The target was RNA 2',3'-cyclic phosphodiesterase from Actinomycetota.

Target sequence: MSRLFVALWPPDHVVARLEELHRKDQVGARFVVPENWHVTLRFLGNADPNEVADALDRAQFAPTTVTLGPAVDVGNQRTLFVPATGTDALAAEVVDVTRHLGDEKIRERHLGHVTIARLKKGANMPRVLGELIDAQWAPAEVALVESRLHPDGARYDTLQTWPI

Starting minibinder, 74 residues: LIAAALRNLEALVEEIRRMTNAESEAALRQMRREIREALRNPEASGVTPEELDDALDFYLDLVAFASPDGDYFN

This is the structural model for those sequences.
């Protein structure tokens, strides 16, 4: 059993654009390292990676363009994110083939995003909130990813990919 | 959980890695409570401001591990 999610990884040019966001000098924000930036299609919680991979082998992923933006936003006053559109069909297909797997509830609504920071309780809103960003790509693959906790933070390791 | 993280972070990380989703959510709730109490009464908490800031960093790392997707609207 592993903590698993299915995601899209941004390509290098999108990562470069996200790195231009003003992420330093923001007291009270814990910024996500660039290596961890992703769009989650489904979070499974605890699941067997072999069973999930077998299910994803049956998926039929339709090509799409993912668009990030128009600006850095905040959710629940706790999470800074960049909205992502163009991911609904991919997320629905992942859910359809993996519905019977994992111990995490399937969300009623997919809201695509890239998390860029989490806020400490009592922190002022970072200046990056509202910063404009507009980037897009056509993802080539869907990734099965393991979430691991290390003393220096969360790390997300790709186990396997499937072509779109 | 704050005191455990400050004493031996690697041991706490291993314990959390073995948790179910329900156990992970319970650990997050407990750590949030401990942080809230330490912020309200810093002298009684037994942690320095620097130690509390480190605990807040670890709490956010735990959130990122436990719920890679699940915290943006909940």
């Amino acid at each position: 059993m592993s903590r698993l999610f299915v995601a899209l990884w941004p390509p290098d040019h999108v990562v470069a654009r996200l790195e231009e966001l003003h992420r330093k000098d923001q007291v009270g924000a814990r910024f996500v390292v660039p290596e961890n930036w992703h769009v989650t299609l489904r979070f499974l919680g605890n699941a067997d990676p072999n069973e999930v991979a077998d299910a994803l082998d049956r998926a039929q992923f339709a090509p799409t363009t993912v668009t990030l933006g128009p600006a850095v936003d905040v959710g629940n006053q706790r999470t800074l994110f960049v909205p992502a559109t163009g991911t609904d069909a991919l997320a629905a297909e992942v859910v359809d083939v993996t519905r019977h797997l994992g111990d995490e509830k399937i969300r009623e609504r997919h809201l695509g995003h890239v998390t860029i920071a989490r806020l400490k309780k009592g922190a002022n809103m970072p200046r990056v909130l509202g910063e404009l960003i507009d980037a897009q790509w056509a993802p080539a693959e869907v990734a099965l990813v393991e979430s691991r906790l290390h003393p220096d933070g969360a790390r997300y390791d790709t186990l396997q990919t499937w072509p779109i | 959980l704050i005191a455990a993280a400050l004493r031996n972070l690697e041991a706490l990380v291993e314990e959390i890695r073995r948790m179910t989703n329900a156990e992970s959510e319970a650990a997050l709730r407990q750590m949030r409570r401990e942080i809230r109490e330490a912020l309200r009464n810093p002298e009684a908490s037994g942690v320095t401001p620097e130690e509390l800031d480190d605990a807040l960093d670890f709490y956010l790392d735990l959130v990122a591990f436990a719920s890679p997707d699940g915290d943006y609207f909940n």

All structures and binding outcomes described here were computed rather than measured.

## Round 1: Phe65Leu

Relative to the starting design, Phe65Leu gave a far poorer predicted binder. In binder helix 4, Phe65 had rested against target Arg3 and the Ser147–Leu149 strand, with a backbone hydrogen bond to Ser147. With leucine, the complex could not be modelled reliably, suggesting that this site needed more than a smaller hydrophobe could supply. The starting design remained the parent.

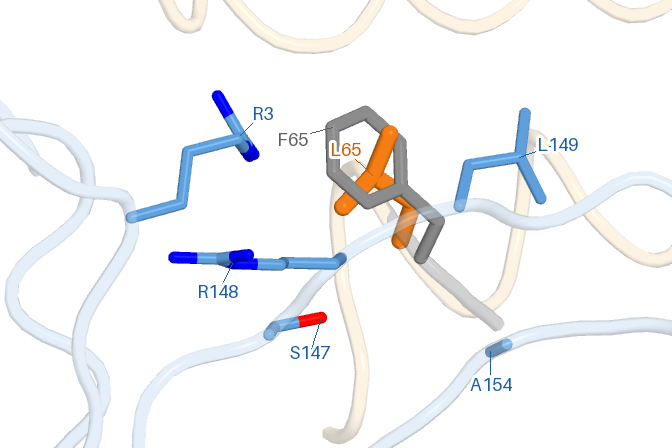
Phe65Leu, with the old side chain in gray, the new one in orange, and target residues including Arg3, Ser147 and Leu149 in blue. Each close-up shows one of several predicted models, with close polar atoms joined by dashes; the text follows the consensus of the predictions, so the two can differ.

## Round 2: Asp61Thr and Gly70Tyr

Asp61Thr and Gly70Tyr were evaluated together, and predicted binding was far looser than the parent's. Binder Asp61, in helix 4, had formed a salt bridge with target Arg30, while the backbone of binder loop residue Gly70 had hydrogen-bonded to target Arg107. No trustworthy pose emerged. Lost charge or a crowded loop could have been responsible, and both mutations were dropped.

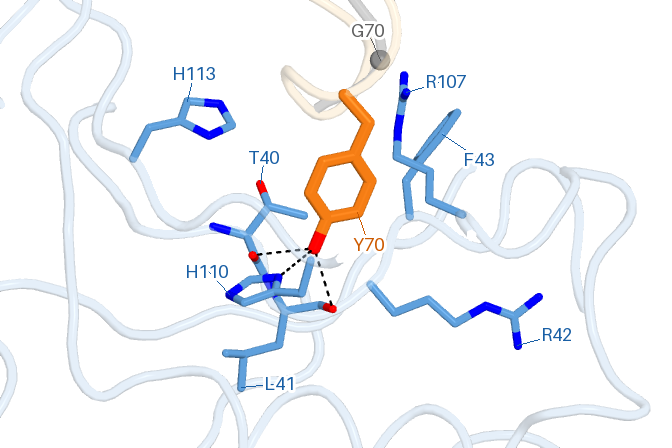
Gly70Tyr beside target Thr40, Phe43, Arg107 and His113.

## Round 3: Glu25Lys

Adding Glu25Lys was predicted to tighten binding. Glu25, in binder helix 3, had placed a negative charge near target Glu104, and lysine turned that likely repulsion into a salt bridge. Target Arg3 also exchanged a hydrogen bond to the binder backbone at Ala66 for bonds at Met19 and Thr20. The charge reversal seemed the simplest explanation, and Lys25 was carried forward.

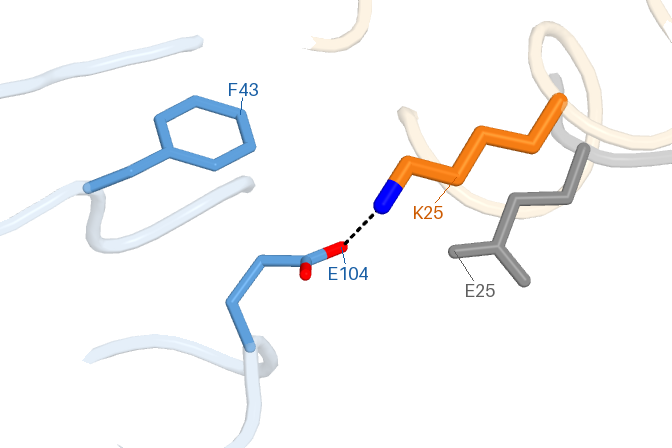
Glu25Lys with target Phe43 and Glu104.

## Round 4: Ala64Trp

Compared with the parent, Ala64Trp made a much poorer binder in the prediction. Ala64, in binder helix 4, had hydrogen-bonded through its backbone to target Tyr156. The variant could not be placed with confidence, perhaps because such a close backbone approach left no room for an indole ring. Alanine stayed.

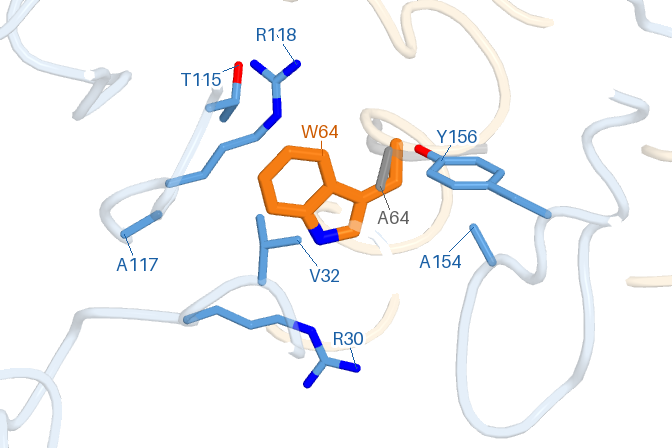
Ala64Trp among target Arg30, Arg118, Ala154 and Tyr156.

## Round 5: Asp71Phe

The mutation under test was Asp71Phe, and modelled binding was tighter than the parent's. Binder loop residue Asp71 had only grazed target Arg107, whereas phenylalanine lay against target Thr79, Phe81, Leu111 and His113. Binder Tyr72 shifted from target Thr79 and His113 to Arg107, and binder Gly70 lost its hydrogen bond. Reaching surface that the short aspartate missed may have helped. Phe71 joined the parent.

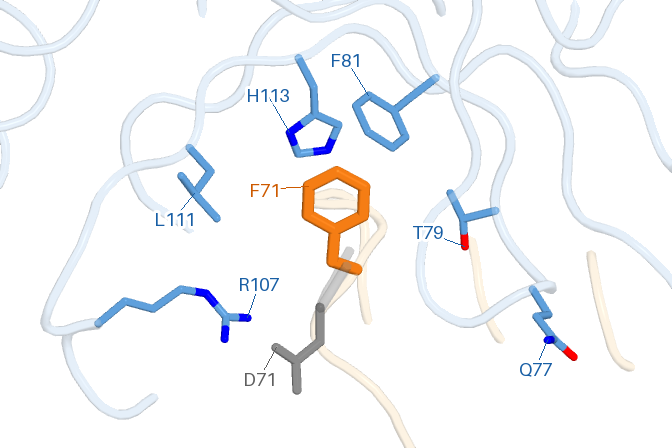
Asp71Phe with target Thr79, Phe81, Arg107, Leu111 and His113.

## Round 6: Ile16Trp and Asp57Gln

Introducing Ile16Trp and Asp57Gln weakened predicted binding. In binder helix 2, tryptophan leaned on target Leu149 as isoleucine had. In helix 4, Gln57 gave up aspartate's salt bridges to target Arg30 and Lys120, and binder Asp53 also lost its bridge to that lysine. The lost charge pairing was a plausible cause, although neither mutation was tested alone. Neither was kept.

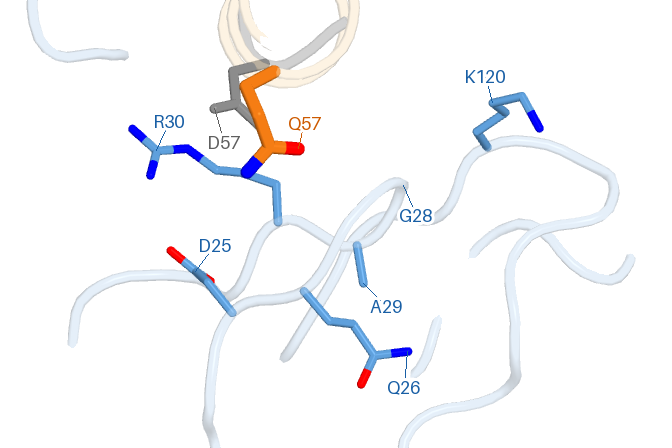
Asp57Gln near target Gln26, Gly28, Ala29, Arg30 and Lys120.

## Round 7: Met19Asp and Asp57Gln

Against the parent, Met19Asp with Asp57Gln produced a far poorer predicted binder. Binder loop residue Met19 had made a backbone hydrogen bond to target Arg3, and binder Asp57 had paired with target Arg30 and Lys120. No dependable complex was obtained. A second setback involving Gln57 hinted that the acid mattered, but Asp19 could also have contributed. The parent was unchanged.

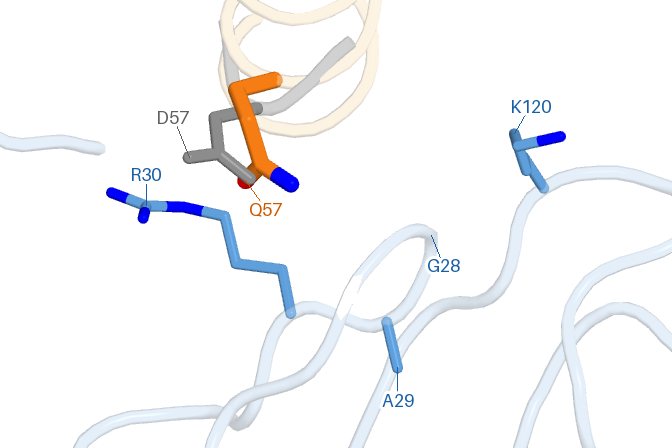
Asp57Gln with target Gly28, Ala29, Arg30 and Lys120.

## Round 8: Phe65Asn

Phe65Asn was assessed next, and computed binding was far looser than the parent's. A small polar amide replaced the binder ring that had covered target Arg3 and Ser147–Leu149, and no reliable binding mode was found. Taken with the leucine result, this suggested a need for a broad aromatic surface. Phe65 was retained.

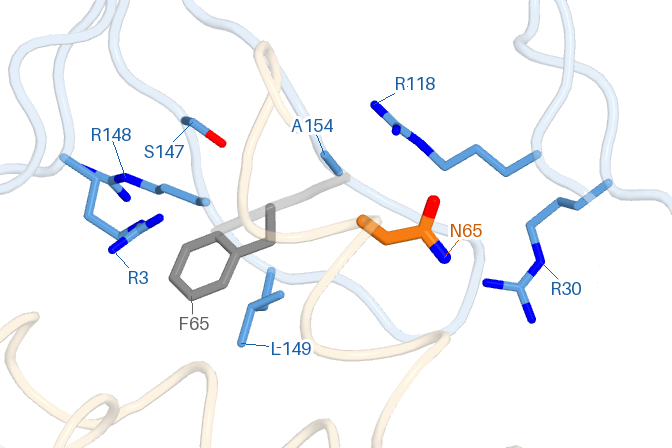
Phe65Asn beside target Arg3, Ser147, Arg148 and Leu149.

## Round 9: Asp61Asn and Ala64Gln

Adding Asp61Asn and Ala64Gln was predicted to weaken binding greatly. Binder Asn61 reduced the salt bridge with target Arg30 to a hydrogen bond and added another to the backbone of target Pro151. Binder Gln64 kept its backbone bond to target Tyr156 and touched Ala154, while binder Phe58 left target Leu149. The new contacts apparently could not offset the lost charge, the extra bulk or both. The pair was discarded.

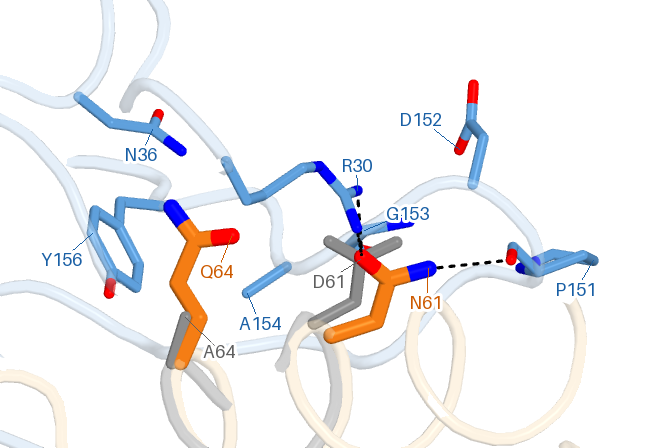
Asp61Asn and Ala64Gln with target Arg30, Pro151, Ala154 and Tyr156.

## Round 10: Thr20Ser

Relative to the parent, Thr20Ser gave a roughly equivalent predicted binder. Either residue in this binder loop hydrogen-bonded to target Arg3 through its backbone, so threonine's methyl group probably added little. The parent kept Thr20.

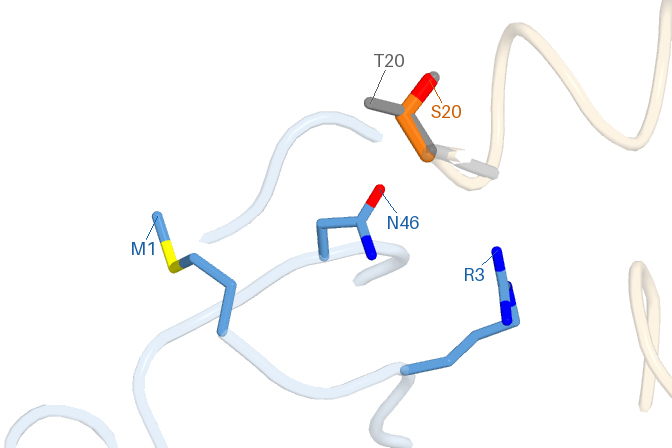
Thr20Ser near target Met1, Arg3 and Asn46.

## Round 11: Arg32Asp and Leu56Gln

Arg32Asp and Leu56Gln were tested jointly, and the variant was predicted to bind more tightly than the parent. Arg32, in binder helix 3, had made no lasting target contact, but aspartate formed a salt bridge with target Lys121. In helix 4, binder Gln56 preserved leucine's contact with target Lys120 and added a hydrogen bond to the Lys121 backbone. Binder Ile35 and Arg36 also settled against Lys121. Both mutations plausibly suited this basic loop, and they were carried forward without separate credit.

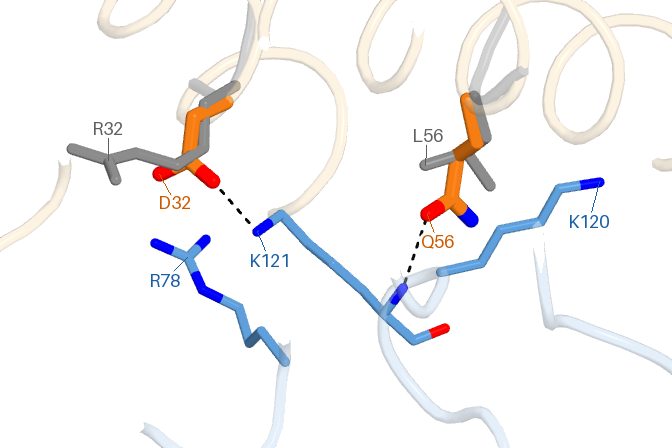
Arg32Asp and Leu56Gln with target Arg78, Lys120 and Lys121.

## Round 12: Ser24Ala and Asp53Asn

Introducing Ser24Ala and Asp53Asn made little difference to expected binding. Ala24, in binder helix 3, lost serine's hydrogen bond to target Arg3. Asn53, in helix 4, held target Lys120 by a hydrogen bond in place of a salt bridge, and the backbone of binder Pro68 gained a bond to target Thr40. The losses were perhaps minor or compensated. Neither mutation was adopted.

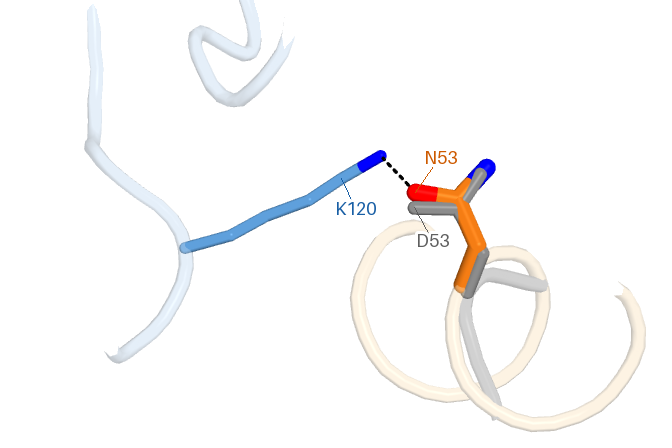
Asp53Asn beside target Lys120.

## Round 13: Val13Thr and Ala66Pro

Compared with the parent, Val13Thr plus Ala66Pro yielded a poorer modelled binder. Thr13, in binder helix 2, retained valine's contacts with target Leu149, His150 and Pro151, and binder Pro66 only brushed target Phe43, as alanine had. These contacts did not explain the result. Elsewhere, binder Phe58 and Val63 parted from target Leu149 and Arg118, respectively. Proline may have distorted helix 4, or threonine's hydroxyl may have been costly to bury. Both were dropped.

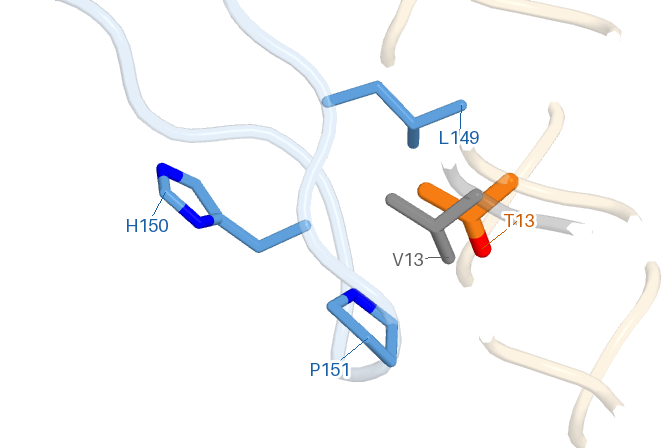
Val13Thr with target Leu149, His150 and Pro151.

## Round 14: Arg36Asp

The candidate was Arg36Asp, and its computed binding was tighter than the parent's. Arg36, in binder helix 3, had pressed a positive charge against target Lys121. Aspartate maintained the contact and formed a salt bridge, while binder Leu60 picked up target Leu119. Replacing repulsion with attraction probably accounted for the gain, and Asp36 entered the parent.

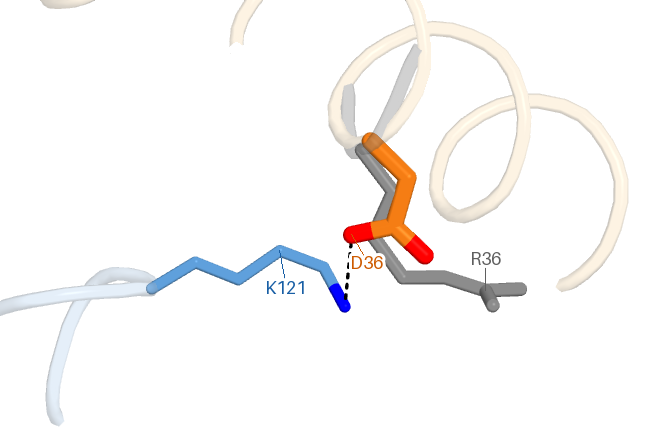
Arg36Asp beside target Lys121.

## Round 15: Asp53Arg

Adding Asp53Arg was expected to make binding weaker. Binder Asp53 had held target Lys120 through a salt bridge and a backbone hydrogen bond, whereas arginine hardly reached it. Since neutral asparagine had been tolerated in round 12, arginine's positive charge or size seemed more to blame than loss of the acid alone. Asp53 stayed.

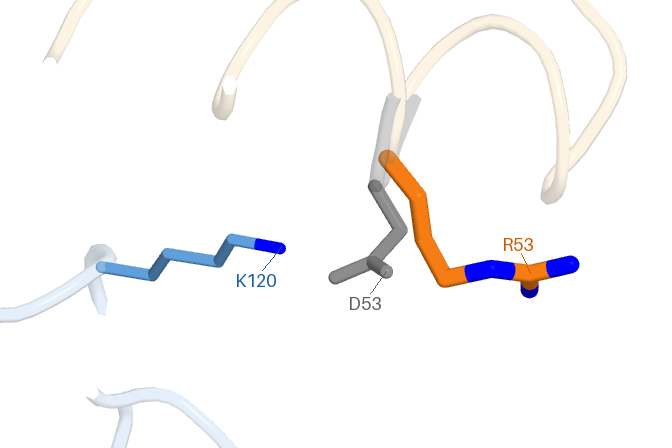
Asp53Arg beside target Lys120.

## Round 16: Leu62Phe

Set against the parent, Leu62Phe gave a comparable binder in the prediction. Both side chains at this position in binder helix 4 merely skimmed target Leu149, so the larger ring apparently found nothing more to grip. It was not carried forward.

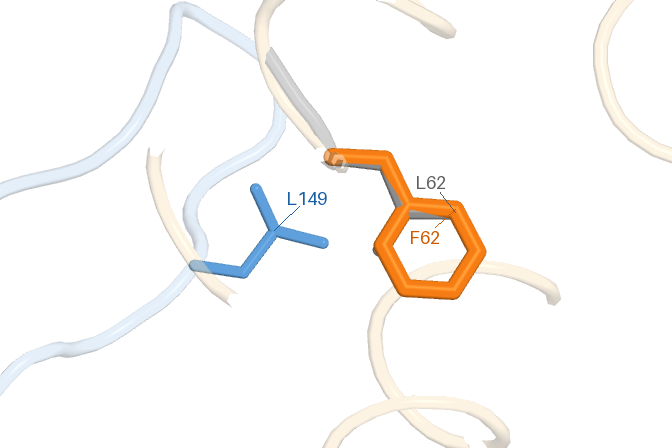
Leu62Phe near target Leu149.

## Round 17: Gln56Met

Gln56Met was evaluated, and predicted binding was about as tight as the parent's. Binder Met56 lay against target Lys120 and Gly28 but lacked glutamine's hydrogen bond to the Lys121 backbone. Binder Asp32, Ile35 and Asp36 shifted contacts from target Lys121 to Lys120. The hydrogen bond thus appeared dispensable, and either lysine seemed able to partner the acids. Gln56 remained.

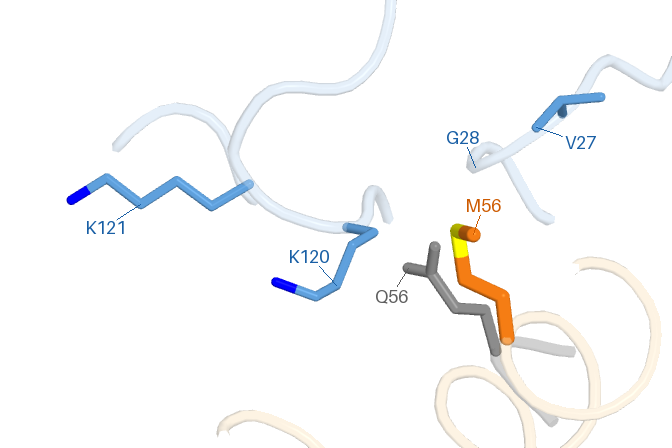
Gln56Met with target Val27, Gly28, Lys120 and Lys121.

## Round 18: Phe71Glu

Introducing Phe71Glu left modelled binding essentially unchanged. Binder Phe71 had by then been resting on target Arg107, Leu111 and His113, and glutamate kept only Arg107. This argued against a strict need for the ring. Glutamate reaches farther than the original aspartate and may have suited the arginine, though new contacts from binder Asn21 to target Gly45, Asn46 and Asp103 could also have compensated. The parent kept Phe71.

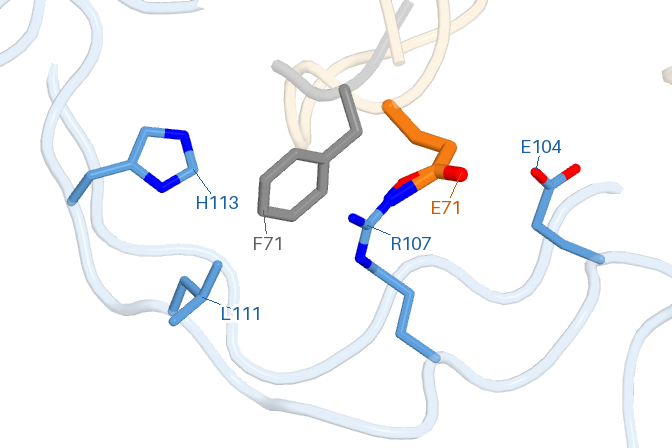
Phe71Glu among target Glu104, Arg107, Leu111 and His113.

## Round 19: Asp61Trp and Phe65Tyr

Relative to the parent, Asp61Trp with Phe65Tyr made a far poorer predicted binder. Binder Tyr65 reproduced phenylalanine's contacts. Binder Trp61 lost the salt bridge to target Arg30 and spread over target Leu149 and Pro151–Gly153, while binder Leu9 and Glu10 left Pro151 and binder Val13 left target His150. Tryptophan may have wedged that loop away from helix 2, although a cost from tyrosine's hydroxyl could not be excluded. Neither mutation was kept.

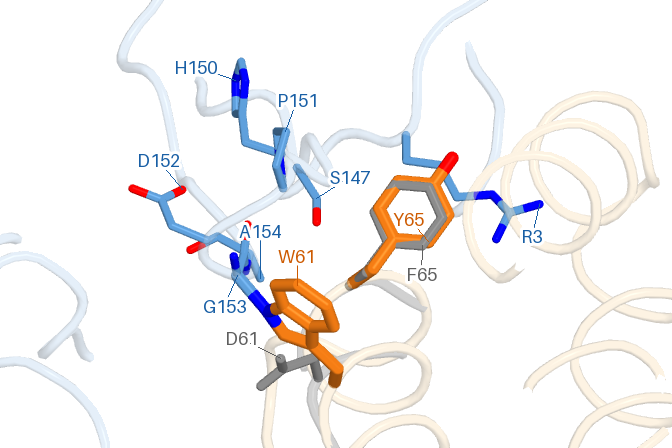
Asp61Trp and Phe65Tyr with target Arg3, Ser147 and His150 through Ala154.

## What the predictions favored

The best design was the parent from round 14, carrying Glu25Lys, Arg32Asp, Arg36Asp, Leu56Gln and Asp71Phe. It was predicted to bind far better than the start, and its interface was modelled with confidence.

Final sequence: LIAAALRNLEALVEEIRRMTNAESKAALRQMDREIDEALRNPEASGVTPEELDDAQDFYLDLVAFASPDGFYFN

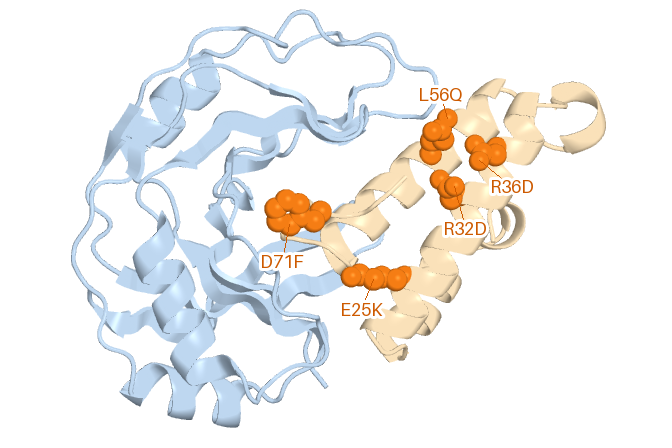
The whole final complex, with the target in pale blue, the binder in pale orange and side chains that differ from the start as orange spheres.

The predictions favored a binder anchored by helix 4, with phenylalanine at 65 against target Arg3 and Ser147–Leu149, and a small residue at 64 beside target Tyr156. Acids at binder positions 57 and 61, facing target Arg30, also appeared important, although they were only replaced in paired mutations. Nonpolar binder residues Leu9, Val13, Ile16 and Phe58 covered target Leu149–Pro151.

Around this core, the predictions favored complementary charge: lysine at binder position 25 for target Glu104, and aspartate at 36 for the target's Lys120–Lys121 loop, where the binder pair Asp32 and Gln56 also helped. Binder position 71 did about equally well with phenylalanine or glutamate, 56 with glutamine or methionine, 20 with threonine or serine, and 62 with leucine or phenylalanine.

On the same computed evidence, the binder features to avoid were a smaller, nonaromatic residue at 65, bulk at 64, an acid at 25, arginine at 36 or 53, and probably any loss of the acids facing target Arg30.